Side-chain changes in a minibinder for an SCP2 domain protein

The target was the SCP2 sterol-binding domain-containing protein of a Deltaproteobacteria bacterium.

Target sequence: MAEPLSVKPIFEAMPFSLNKEAVKEAAAVYQFNLSGEGGGQFVVAIKNGACTVQEGVTPAPDATISAAAADYLSVVTGAVPFGLAYINGRLKVEGDLRLVLRLGTYFAPQS

Starting binder, 79 residues: DEFEAAFIALGISRKIARRLIRFAEEHPDNWAAVLNYFLDLIDEEDEDLSDEELIEALELLEYIFEYFRRRLLARLRRQ

Predicted structure:
Amino acid sequence: MAEPLSVKPIFEAMPFSLNKEAVKEAAAVYQFNLSGEGGGQFVVAIKNGACTVQEGVTPAPDATISAAAADYLSVVTGAVPFGLAYINGRLKVEGDLRLVLRLGTYFAPQS
Amino acid sequence: DEFEAAFIALGISRKIARRLIRFAEEHPDNWAAVLNYFLDLIDEEDEDLSDEELIEALELLEYIFEYFRRRLLARLRRQ
Repeated sequence: MAEPLSVKPIFEAMPFSLNKEAVKEAAAVYQFNLSGEGGGQFVVAIKNGACTVQEGVTPAPDATISAAAADYLSVVTGAVPFGLAYINGRLKVEGDLRLVLRLGTYFAPQS
Repeated sequence: DEFEAAFIALGISRKIARRLIRFAEEHPDNWAAVLNYFLDLIDEEDEDLSDEELIEALELLEYIFEYFRRRLLARLRRQ
């Protein structure tokens, strides 16, 4: 059985894993609501070629991503394609779906 | 071809479909680049896809990418 993982280290690493070329003109605020063990609420902001991450909620995100923490981990590690998780309801998006898809291009994928 | 027709059935213009297929064929080892190109083309042409149509187009693009990736791997094995 896989070791239970937390999403928090992944979010904490995001500002340092950023592909600066990919984000040089990007501006968006993402709310993540990740349920279950190892989850949490995170706000990710892309602006001015940089990424910031805070725990908590924001009143007006451009997109909100909701999933069980385990499902989110499966997607970001490459075990489950994003489209499949979305269609199956394992990952839910409110707001601008194109911005959520773009977010996947800003960081190196996990192997 | 069949990939082009499939994109057109999802509401993607023939122009965009041709460019997506060519780019995927040219970059069969770099999904992030192919995805980013897809999103750039959709934004540039102001394609008015619903979220479901967008995801269906994404799934088709993933299938096409995998097709070209498998062809590349098969070619390398024959060398």

Every structure and binding outcome described here was computed, not measured.

The first design combined Asp40Tyr and Asp51Ile and was predicted to bind far more weakly than the starting binder, which remained the running best. Asp40, in helix 3, had formed a salt bridge with target Arg102, and Asp51, in helix 4, had rested against target Leu97. No reliable bound arrangement emerged, so the lost charge pair was only a possible cause.

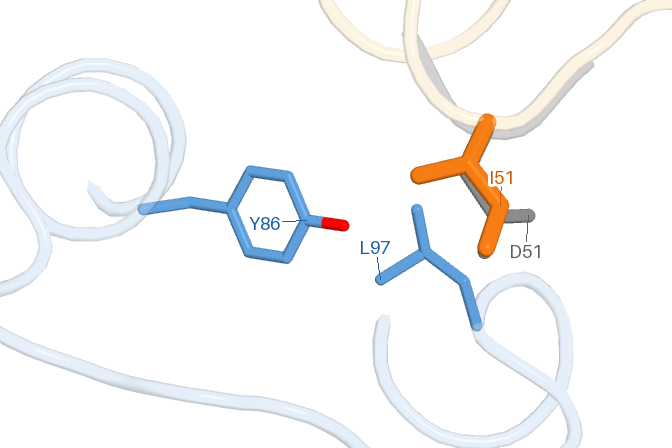
Asp51Ile laid onto the earlier pose near target Tyr86 and Leu97, with the old side chain gray, the new one orange and target residues blue. The close-ups each come from a single predicted structure, whose polar contacts are dashed; some don't hold up in repeat predictions, and the text doesn't count them.

For the design with Asn36Lys and Leu58Tyr, predicted affinity improved, making it the running best. Position 36 gave up its hydrogen bond to target Arg102 but still touched target Thr105. Tyr58, like the leucine, lay against target Leu101, while binder Leu35 and Leu54 gained contacts with target Gly104 and Arg98, respectively. The larger ring may have encouraged a snugger fit.

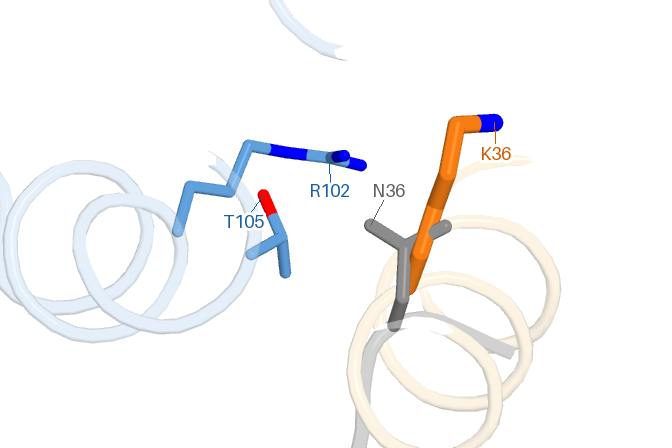
Asn36Lys beside target Arg102 and Thr105.

Under Leu20Ile and Ala33Lys, the modelled interaction was essentially unaffected, and neither change was kept. These positions, in helices 2 and 3, had no steady target contact before or after.

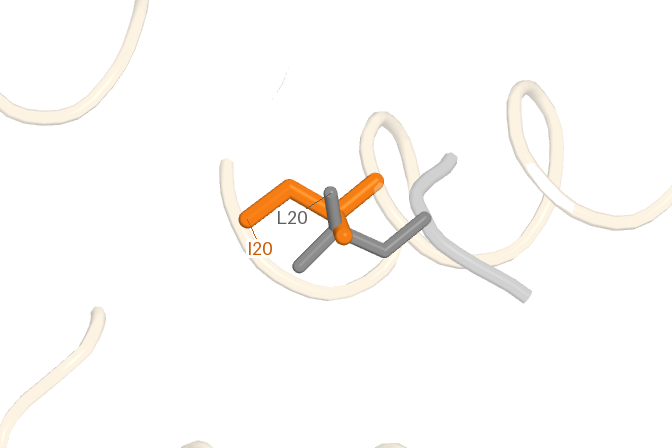
Leu20Ile, with no target residue close enough to draw.

Ala32Leu, Asp43Asn and Tyr58Thr together probably loosened binding, according to the prediction, and were dropped. Position 32 shifted from target Thr105 to Ala108. In helix 3, neutral Asn43 offered a hydrogen bond to target Arg98 in place of salt bridges to Arg98 and Arg102, while the short Thr58 scarcely reached target Leu101. Weaker charge pairing and poorer packing could both have contributed.

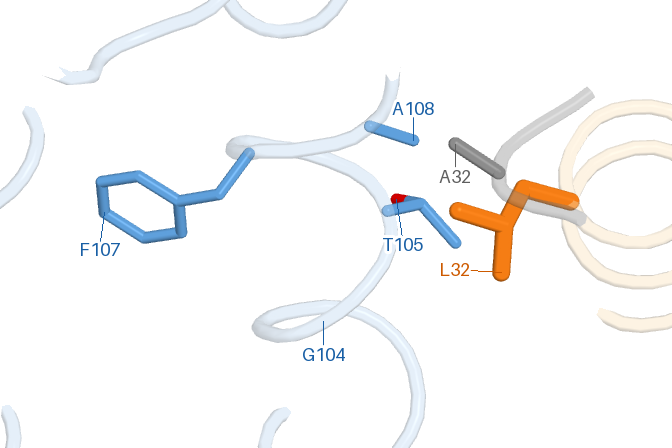
Ala32Leu near target Gly104, Thr105, Phe107 and Ala108.

There was reason to expect that Asp46Gly, Leu60Thr and Phe65Tyr made binding neither stronger nor weaker, so the running best stood. Neither loop position 46 nor the two helix 4 positions engaged the target in either form.

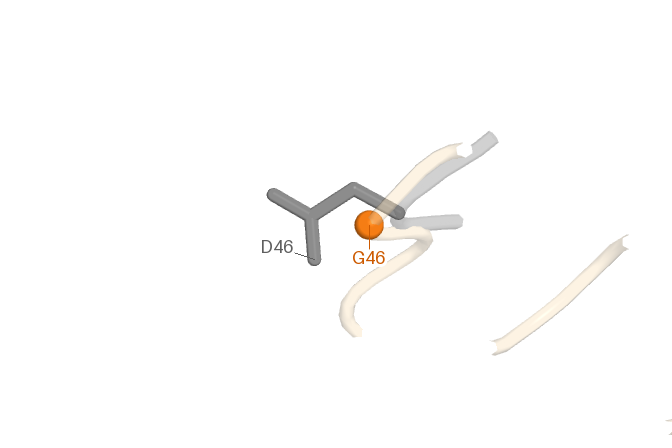
Asp46Gly, with no target residue within drawing range.

Glu59Ile with Glu66Asn seemed to help predicted binding and became the running best. Glu59, in helix 4, had touched target Gly83 and hydrogen-bonded to the backbone of target Leu84. Isoleucine traded that bond for packing on target Ile87, although binder Ile55 lost contact with target Ile87 and Leu97. Position 66 stayed clear of the target, so a better nonpolar match at 59 was the likelier explanation.

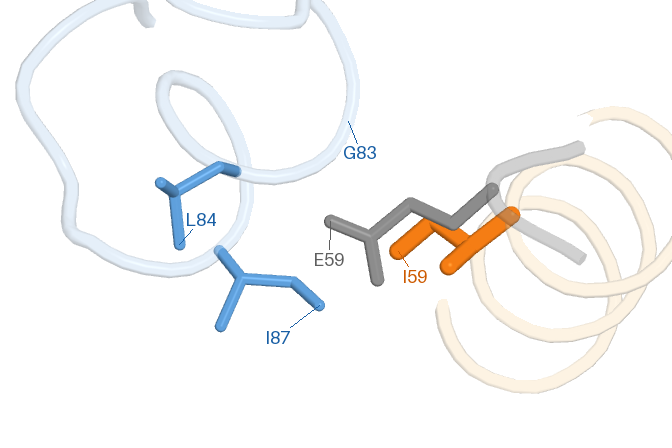
Glu59Ile beside target Gly83, Leu84 and Ile87.

With Leu39Met and Ile55Phe, computed affinity declined sharply, and the pair was discarded. In helix 3, Met39 kept the leucine's contacts with target Leu101 and Arg102 and added Arg98. In helix 4, Phe55 extended beyond target Phe82 and Tyr86 to Leu97 and Leu101. Binder Glu47 lost its backbone hydrogen bond to target Arg98. The added contacts did not explain the decline, though the new shapes may have fitted poorly.

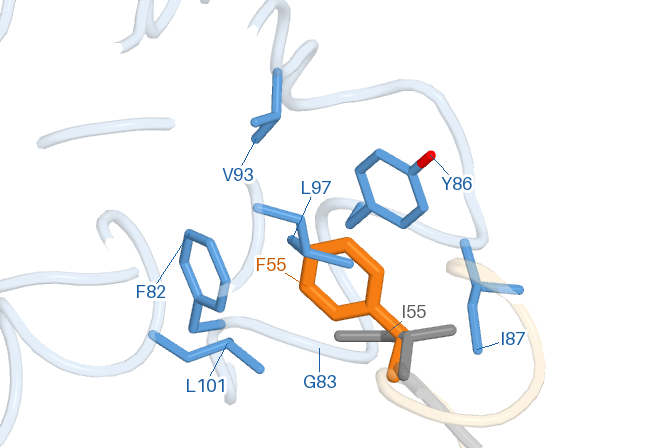
Ile55Phe among target Phe82, Tyr86, Leu97 and Leu101.

Under Asp1Ser, Glu56Arg and Glu62Gln, the modelled interaction was favored, and all were carried into the running best. Arg56, in helix 4, reached target Ile87, which the glutamate had not. Position 1 remained out of contact, and position 62 still only grazed target Pro81. Packing by arginine's long carbon chain may have helped, as might the reduced negative charge.

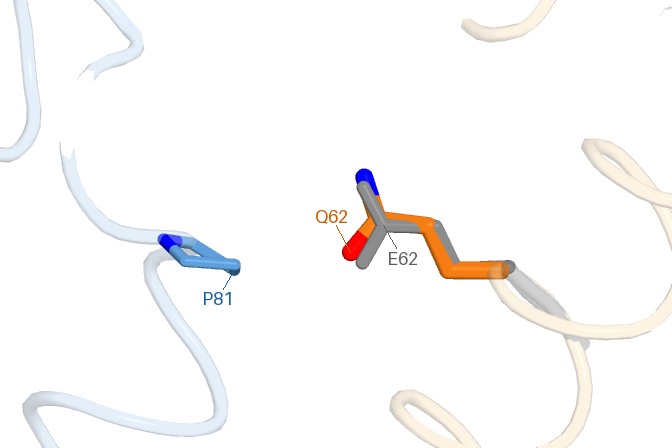
Glu62Gln near target Pro81.

Leu39Lys and Arg69Gln were predicted to leave the binder holding the target far less tightly and were rejected. No dependable pose was found. Arg69 had made no steady contact, whereas Leu39 had nestled against target Leu101 and Arg102, where a positive charge would plausibly be unwelcome.

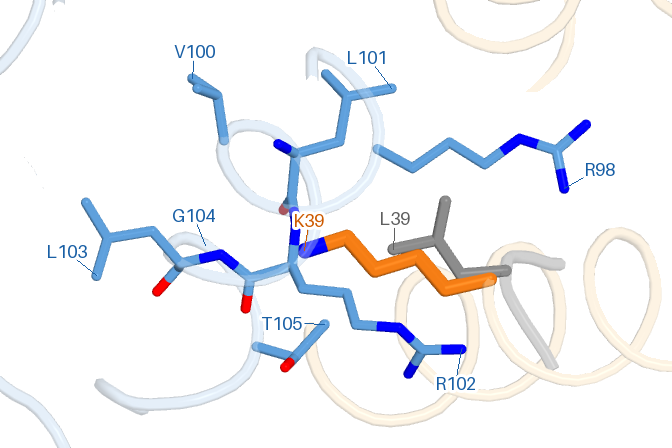
Leu39Lys laid onto the earlier pose near target Arg98, Leu101 and Arg102.

Asp43Glu and Leu49Ile were expected to make little difference to binding and were not adopted. Glu43 kept the salt bridge to target Arg102 but not that to Arg98, suggesting that the remaining pairing sufficed. Loop position 49 only brushed target Arg98 with either side chain.

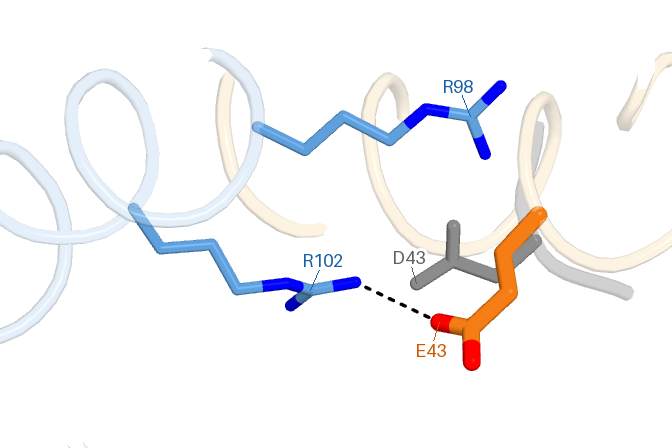
Asp43Glu beside target Arg98 and Arg102.

Asp51Thr with Ile55Met appeared to hurt predicted binding, leaving the running best in place. Thr51 merely skimmed target Tyr86 and Leu97, where aspartate had sat firmly on Leu97. Met55 retained target Phe82, Tyr86 and Ile87 but exchanged Gly83 for Leu97. Flexible methionine may have suited this patch less well than compact, branched isoleucine.

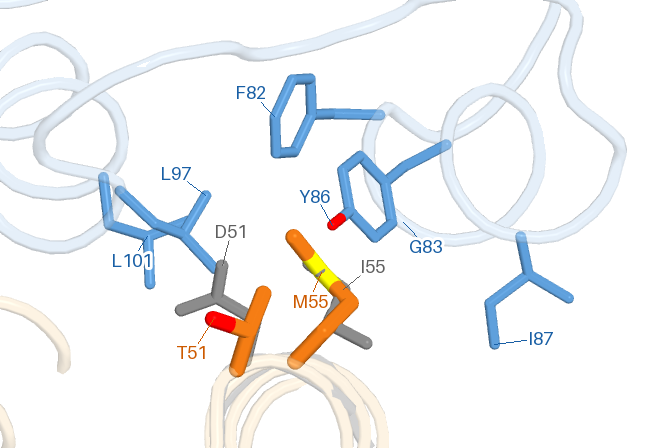
Ile55Met and Asp51Thr near target Phe82, Tyr86, Ile87 and Leu97.

For the design carrying Ala5Glu and Arg69His, computed affinity held steady, and the changes were set aside. These positions, in helices 1 and 4, made no lasting target contact in either version.

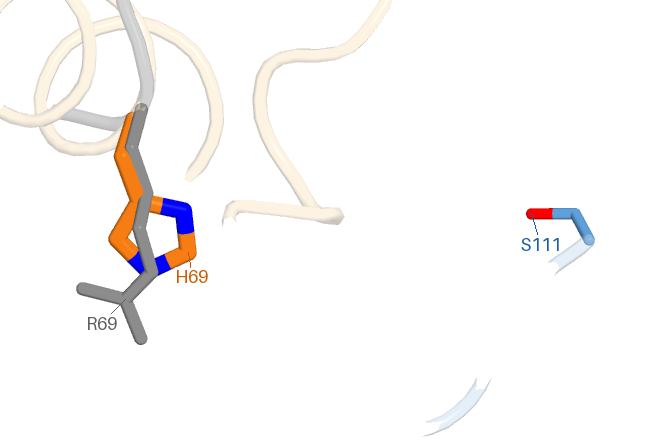
Arg69His near target Ser111.

Under Leu49Ile, Ile55Glu and Ile59Asp, the modelled interaction was strongly disfavored, and none was retained. Position 49 still only brushed target Arg98. Glu55 lay against the same target Phe82, Gly83, Tyr86 and Ile87 as before, plus Leu97, and Asp59 added hydrogen bonds to the backbone of target Gly83 and Leu84. Stripping water from acidic groups on this nonpolar surface probably cost more than those bonds repaid.

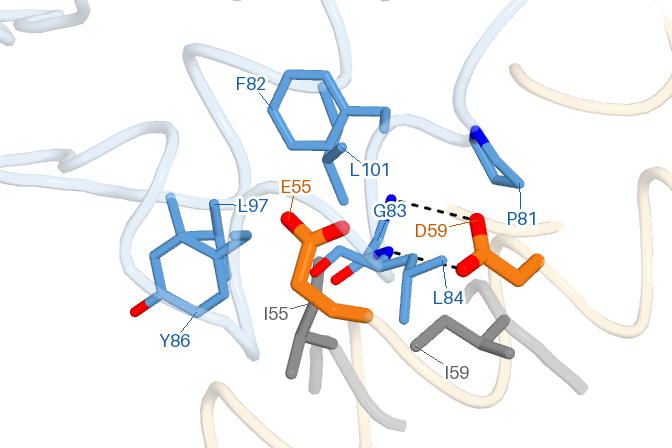
Ile55Glu and Ile59Asp near target Phe82, Gly83, Leu84 and Tyr86.

Lys36Asn and Asp40Phe probably weakened binding, as modelled, and were dropped. Asn36 touched target Thr105 more lightly than lysine had. Phe40 could not form the salt bridge to target Arg102, and binder Leu39 also lost its backbone hydrogen bond to that arginine. As with Asp40Tyr, losing the acid was a plausible cause.

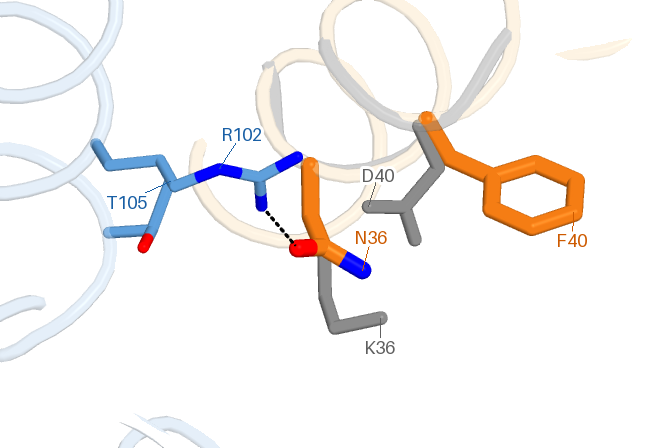
Lys36Asn and Asp40Phe beside target Arg102 and Thr105.

There was reason to expect much the same binding with Ile8Val, Asp43Glu and Phe65Tyr, so the running best stayed. Positions 8 and 65 remained off the interface. Glu43 again paired with target Arg102 alone, supporting the view that either acid served.

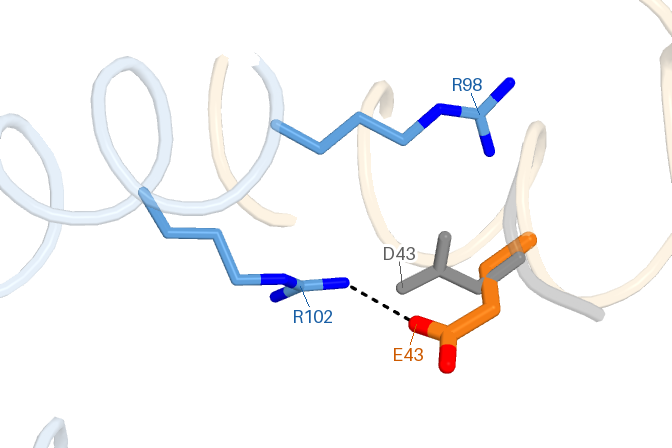
Asp43Glu with target Arg98 and Arg102.

Ala32Pro with Lys36Arg seemed neutral for predicted binding and was not kept. Pro32 met target Pro109, where alanine had grazed Gly104 and Thr105. Arg36 maintained contact with target Thr105 and added a hydrogen bond to the backbone of target Ala22, without evident benefit.

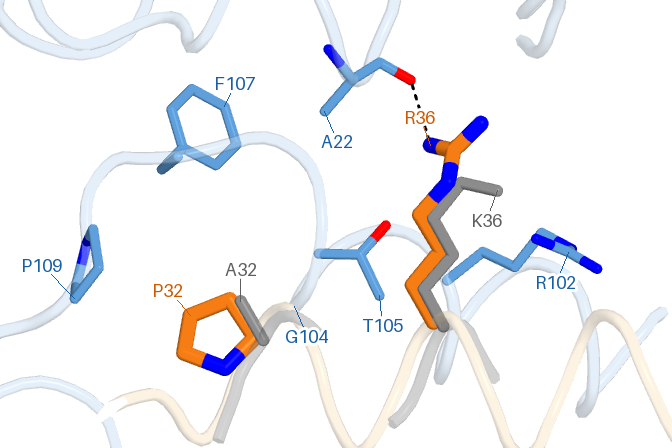
Lys36Arg and Ala32Pro near target Ala22, Thr105 and Pro109.

For Lys36Ala with Arg77Ala, computed affinity held level, and the running best was unchanged. Position 77 had no steady contact, and even alanine at 36 still packed against target Thr105. Lysine's length and charge therefore seemed dispensable, hinting that Tyr58 lay behind their earlier joint gain.

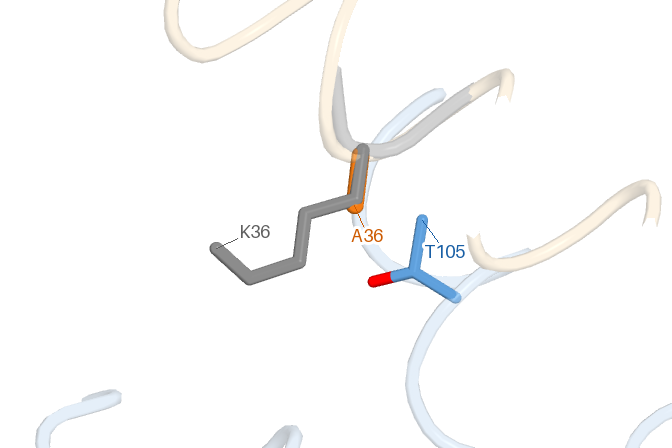
Lys36Ala beside target Thr105.

Under Glu47Gln and Leu49Ile, the modelled interaction was about the same, and neither was adopted. Loop position 47 went from a backbone hydrogen bond with target Arg98 to a glancing touch, while position 49 remained marginal. That bond apparently contributed little.

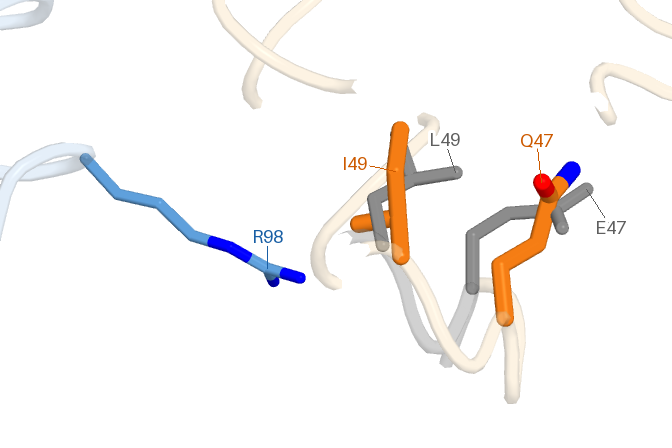
Glu47Gln and Leu49Ile near target Arg98.

The best design overall carried Asp1Ser, Asn36Lys, Glu56Arg, Leu58Tyr, Glu59Ile, Glu62Gln and Glu66Asn. It was predicted to bind far better than the starting binder, with a confidently modelled interface.

Final binder: SEFEAAFIALGISRKIARRLIRFAEEHPDNWAAVLKYFLDLIDEEDEDLSDEELIRAYILLQYIFNYFRRRLLARLRRQ

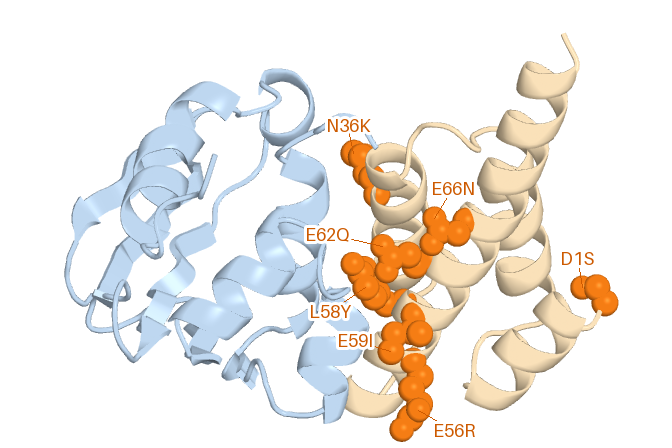
The final complex, with the target pale blue, the binder pale orange and side chains differing from the start as orange spheres.

The predictions favored a binder that covered the target's nonpolar surface with helix 4 and met its arginines with helix 3. Because changes came in groups, individual preferences remained inferences. On helix 4, the favored arrangement placed Ile55 against target Phe82, Gly83, Tyr86 and Ile87, a large Tyr58 against target Phe82, Gly83 and Leu101, and a nonpolar Ile59 against target Gly83. Binder Arg56 added contact with target Ile87, while the unchanged Asp51 and Leu54 covered target Leu97. On helix 3, the predictions favored Leu39 against target Leu101 and Arg102, Asp40 paired with target Arg102, and either acid at 43. Position 36 accepted lysine, arginine or alanine.

Designs fared worse when they replaced Leu39 or Ile55, even with other hydrophobic residues, removed the acid at 40 or 43, shrank position 58 to threonine, or put acids at 55 and 59. Extra contacts alone did not assure stronger predicted binding; the predictions favored side chains whose shape and charge matched the target surface beneath them.